Side-chain replacements in a nanobody against the TrpR-like protein YerC/YecD

The nanobody covered a largely helical surface of its target, a TrpR-like protein (YerC/YecD) from the Terrabacteria group. This surface combined a small hydrophobic patch, a short loop and several charged side chains. All structures and binding outcomes were computational estimates, and none was measured.

Target sequence: MTSKLNDENIEFLYDAILELRDKEECYKFFEDLCTINELKSISQRIVVARMLTEKNVYSDIVAATGASTATISRVNRSLSYGAGGYDEIFKRLNEKKREK

Starting nanobody: DVQLQASGGGSVQAGGSLRLSCVASQNISNLFSMGWYRQVPGSQRERVALIVLGRIIYAGSVEGRFTISRDNAKNSIYLQMNNLKPEDSAVYYCRAGENKVYWGQGTQVTVSS

Numbering ran sequentially along each chain, without an antibody scheme. Initially, the binder's CDR1 loop met target R50, M51, E54 and K97, while CDR2 lay against target V47, M51, D60, A63 and A64. CDR3 gathered around target E54, and binder framework residue R47 formed a salt bridge with target D60.

Round 1. F32Y added a hydroxyl to a CDR1 ring that rested against target R50, M51 and E54. The variant scored far below the starting design and could not be placed reliably on the target. The hydroxyl may have lacked room or a hydrogen-bond partner there.

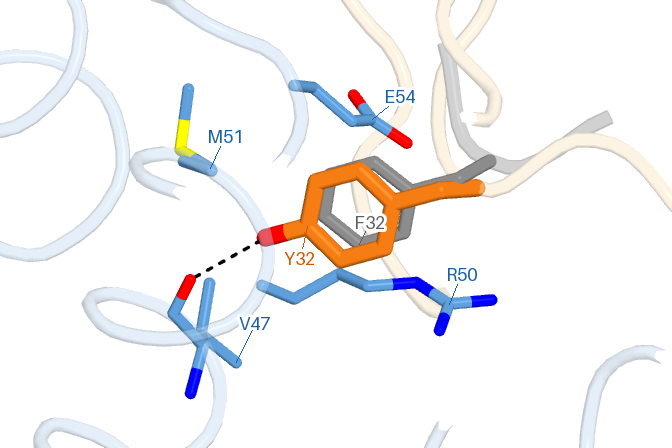
F32Y beside target V47, R50, M51 and E54, with the old side chain gray, the new one orange and target residues blue. Each close-up shows one of several predicted models, with close polar atoms joined by dashes; the text goes by what most predictions agree on, which may be fewer bonds.

Round 2. K100R altered a CDR3 lysine that only grazed target E54. Predicted binding was essentially unchanged, so the starting design stayed. The arginine found no lasting contact, which suggested that its charge was little used.

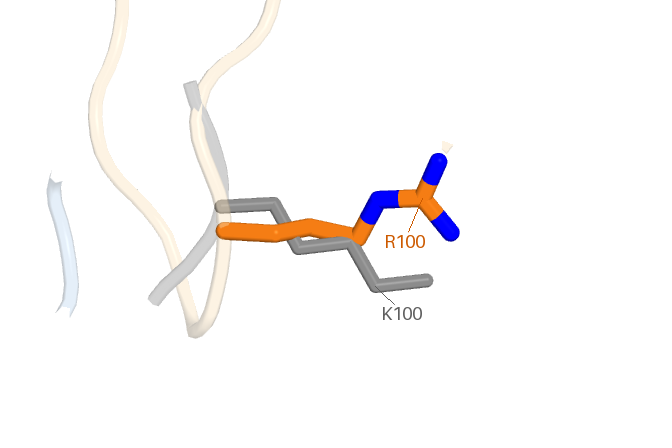
K100R, with no target residue near enough to draw.

Round 3. V101P replaced a CDR3 valine lying against target E54. The variant was predicted to bind better and became the best design so far. Proline touched both target E54 and K55. Binder N30 added contacts with target K97, while binder I57 left target D60. The compact ring probably fitted this spot and restrained the binder's backbone.

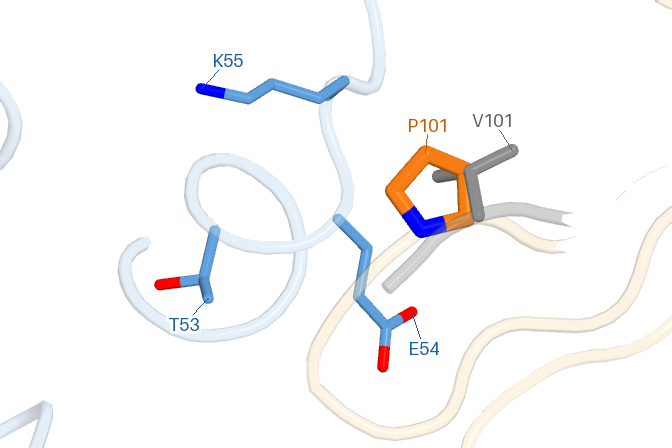
V101P with target T53, E54 and K55.

Round 4. P101Y exchanged that proline, seated against target E54 and K55, for tyrosine. The result was a far poorer predicted binder, and proline was retained. No dependable pose emerged, possibly because the aromatic ring was too bulky and the backbone less restrained.

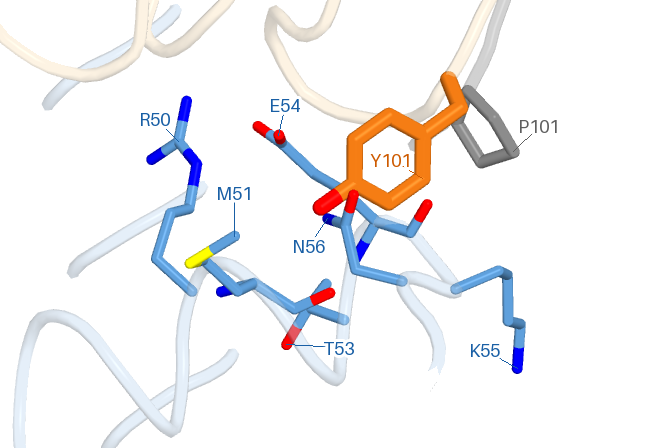
P101Y laid onto the earlier design's pose, near target T53, E54, K55 and N56.

Round 5. K100Y replaced the CDR3 lysine, which now brushed target T53 and E54. It scored below the best design so far and was dropped. Tyrosine brushed the same residues, so the contacts did not explain the decline.

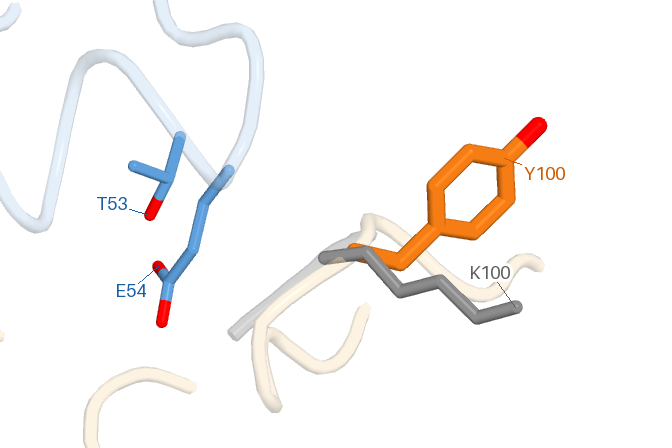
K100Y with target T53 and E54.

Round 6. N99H changed a CDR3 asparagine whose backbone hydrogen-bonded to target E54. The variant was predicted to bind worse and was set aside. Histidine lost that bond and only skimmed target R50, T53, N94 and R98, although the backbone of binder E98 gained a bond to target R50. The larger side chain may have displaced the loop.

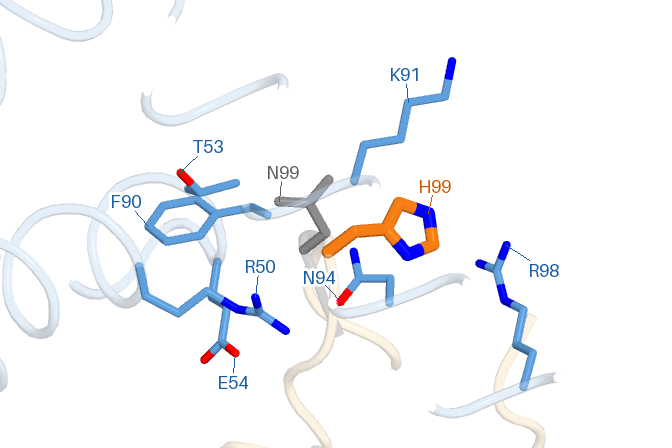
N99H among target R50, T53, E54, N94 and R98.

Round 7. N99Q lengthened the same asparagine, with its backbone bond to target E54, by one methylene. This design scored far below the best so far and was discarded. Its placement was uncertain, but the result again suggested little tolerance for a larger residue.

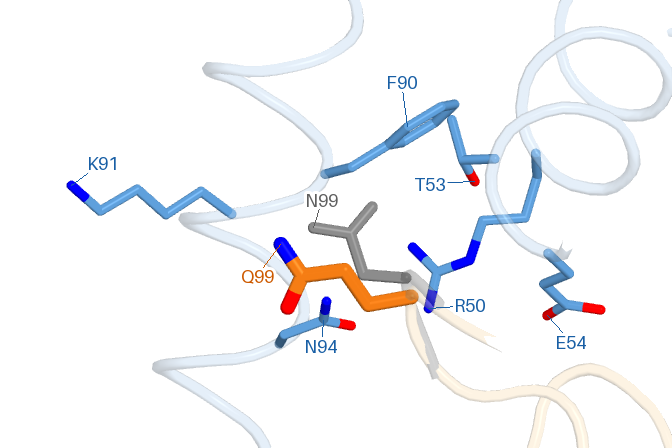
N99Q among target R50, T53, E54, F90, K91 and N94.

Round 8. R55K replaced a CDR2 arginine that leaned on target A64 and hydrogen-bonded to its backbone. It gave a better predicted binder and was carried forward with V101P. Lysine made the same contacts, leaving the gain unexplained, though its smaller charged tip may have fitted more easily.

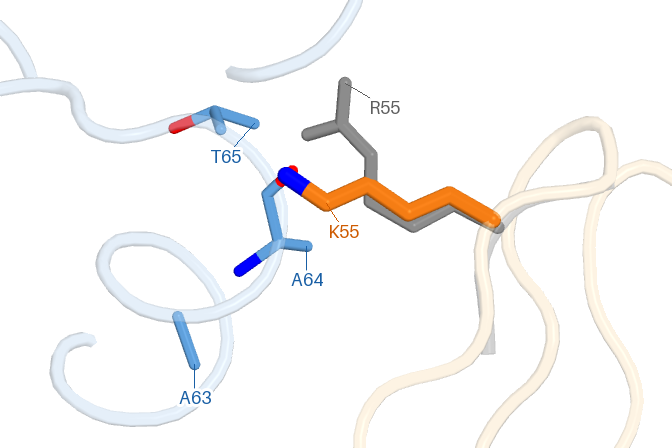
R55K with target A63, A64 and T65.

Round 9. L50M changed a CDR2 leucine in marginal contact with target M51 and N56. The variant scored about level with the best design so far and was not adopted. Methionine stayed equally peripheral, and a new salt bridge between binder E98 and target R50 brought no evident benefit.

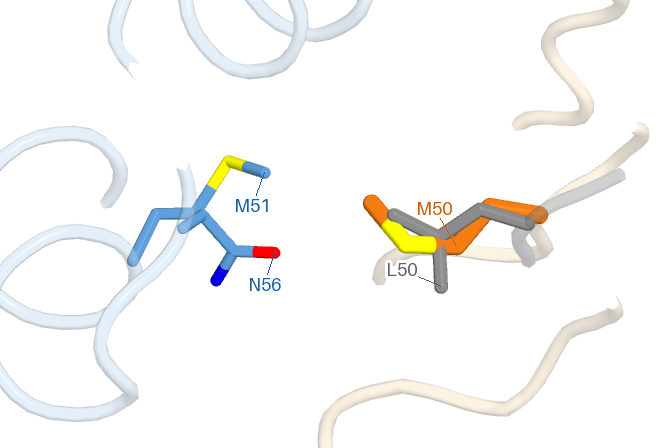
L50M with target M51 and N56.

Round 10. N99G removed the side chain from the CDR3 residue whose backbone bonded to target E54. Predicted binding held steady, and asparagine stayed. Glycine preserved the bond, suggesting that the main chain mattered more here than the side-chain amide.

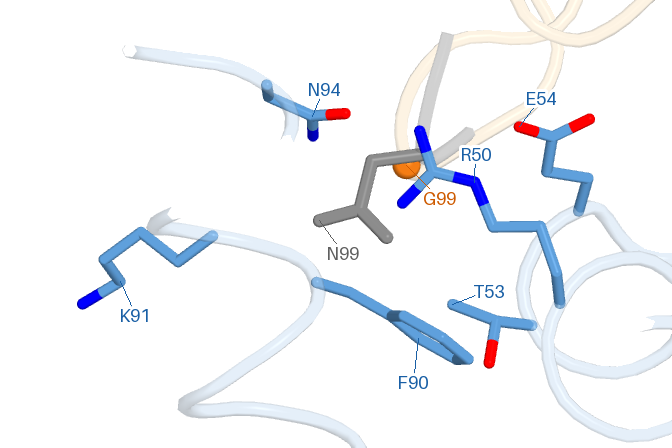
N99G among target R50, T53, E54, F90, K91 and N94.

Round 11. L31Q put a polar residue in place of a CDR1 leucine that had no persistent target contact. The variant was a poorer predicted binder and was not kept. Glutamine grazed target K97, binder F32 reached target V47, and binder Y37 bonded to target D60. However, binder N99 lost its backbone bond to target E54, which may have outweighed those additions.

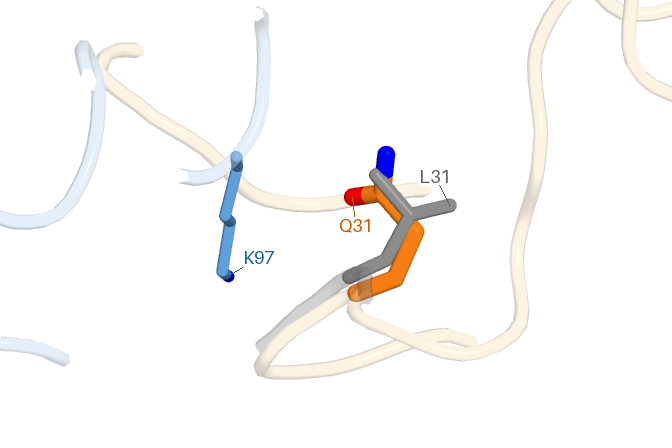
L31Q with target K97.

Round 12. E98D shortened a CDR3 glutamate that bonded to target E54 through its backbone. The variant scored above the best design so far and succeeded it. Aspartate kept that bond, hydrogen-bonded to target N94 through both backbone and side chain, and formed salt bridges with target K97 and R98. Binder Y37 also bonded to target D60, and binder N99 settled against target R50. The shorter side chain apparently held its negative charge where both basic residues could reach it.

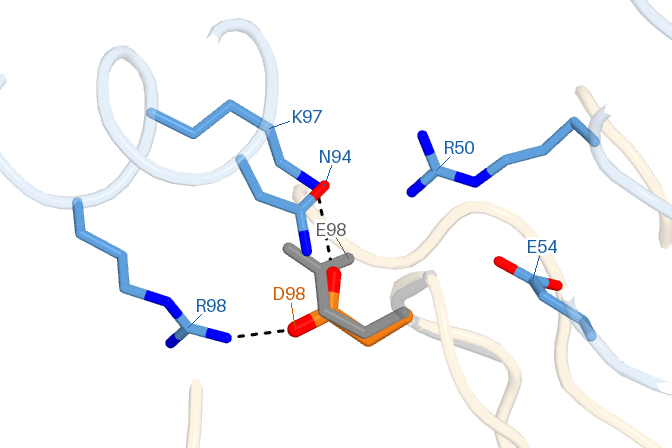
E98D with target R50, E54, N94, K97 and R98.

Round 13. N30D, made on R55K/E98D/V101P, charged a CDR1 position that lay against target K97 and bonded to it through the backbone. The variant was predicted to bind about equally well, and asparagine remained. Aspartate reproduced those contacts without forming a salt bridge, perhaps explaining why the charge added little.

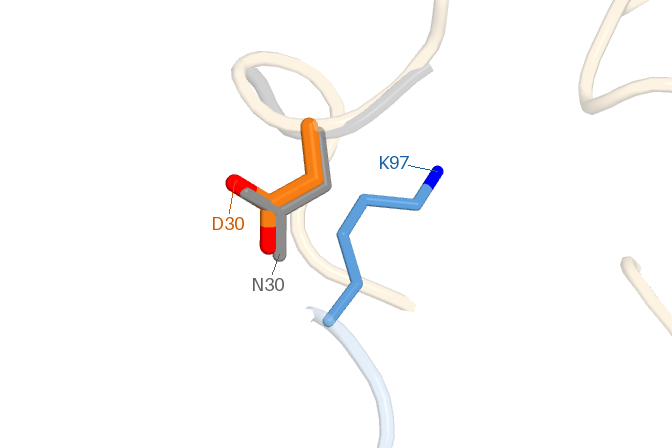
N30D with target K97.

Round 14. G97Y placed an aromatic ring on a CDR3 glycine that lightly touched target E54. It scored far below the best design so far, so glycine stayed. No reliable complex was obtained. Tyrosine may have crowded the interface or disfavored a loop shape open to glycine.

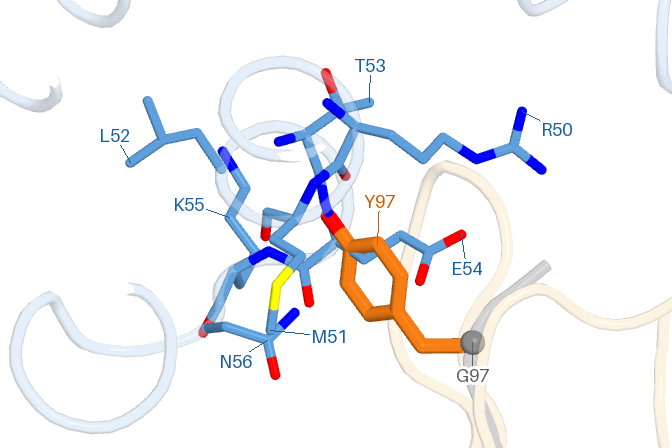
G97Y laid onto the earlier design's pose, near target R50 through N56.

Round 15. D98L replaced the CDR3 aspartate that engaged target E54, N94, K97 and R98. The variant was predicted to bind far worse and was dropped. Leucine rested on target N94 and made backbone bonds to target R50 and E54, but the salt bridges vanished and binder N99 lost its contacts with target R50 and E54. A nonpolar side chain probably suited this basic patch poorly.

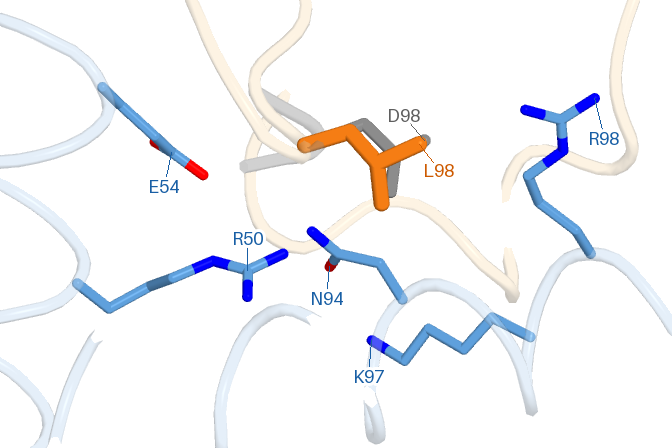
D98L with target R50, E54, N94, K97 and R98.

Round 16. V52L enlarged a CDR2 valine that sat against target M51. A far poorer predicted binder resulted, and valine was retained. Leucine still met target M51, and binder L53 gained contact with target V47. However, binder Y37 lost its bond to target D60, binder K55 its packing against target A64, and binder D98 its backbone bond to target N94. These scattered losses suggested that the extra bulk shifted the binder.

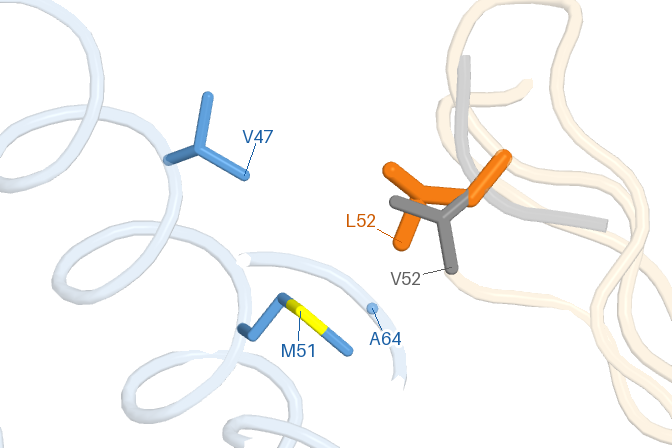
V52L with target V47, M51 and A64.

Round 17. P101L replaced the CDR3 proline touching target E54 and K55. It scored below the best design so far and was not kept. Leucine touched only target E54. Binder F32 and R95 lost contacts with that glutamate, and binder D98 lost its salt bridge to target R98. As with valine and tyrosine, the absence of proline's compact, rigid ring was a plausible cause.

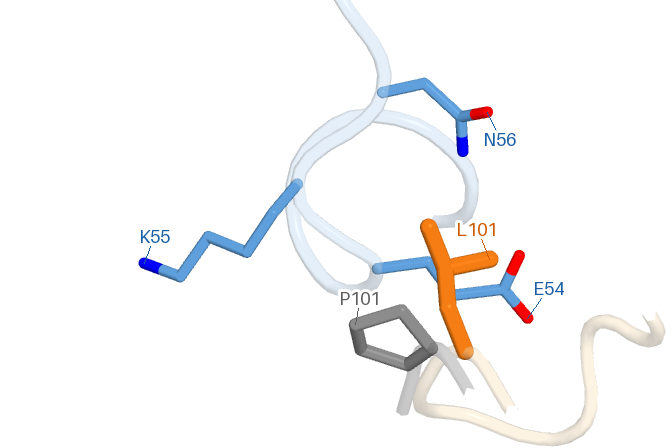
P101L with target E54, K55 and N56.

The best design overall was R55K/E98D/V101P. It scored far above the starting nanobody, and its interface was predicted with moderate confidence.

Final nanobody: DVQLQASGGGSVQAGGSLRLSCVASQNISNLFSMGWYRQVPGSQRERVALIVLGKIIYAGSVEGRFTISRDNAKNSIYLQMNNLKPEDSAVYYCRAGDNKPYWGQGTQVTVSS

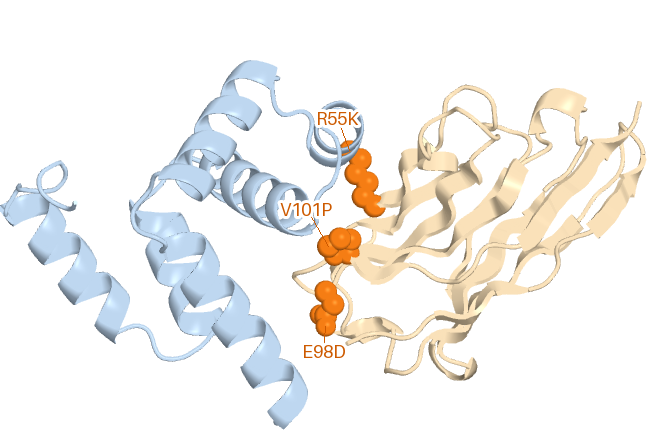
The final complex, with the target pale blue, the binder pale orange and the side chains of R55K/E98D/V101P as orange spheres.

The predictions favored a binder that surrounded target E54, using hydrogen bonds from binder R95 and the backbones of binder positions 98 and 99. In CDR3, they preferred aspartate at 98, facing target N94, K97 and R98, and proline at 101, against target E54 and K55. Around target M51, they favored phenylalanine at binder 32 and the small hydrophobic valine at binder 52. Lysine at binder 55 was preferred to arginine beside target A64. Binder Y37 and R47 engaged target D60, and binder I57 covered target A63 and A64, although these positions, like binder R95, were never varied.

The predictions disfavored added bulk at binder positions 32, 52, 97, 99 and 101, as well as leucine at 98, glutamine at 31 and tyrosine at 100. Overall, they favored compact side chains that preserved the backbone bonds to target E54, together with a short acidic residue facing the target's basic patch.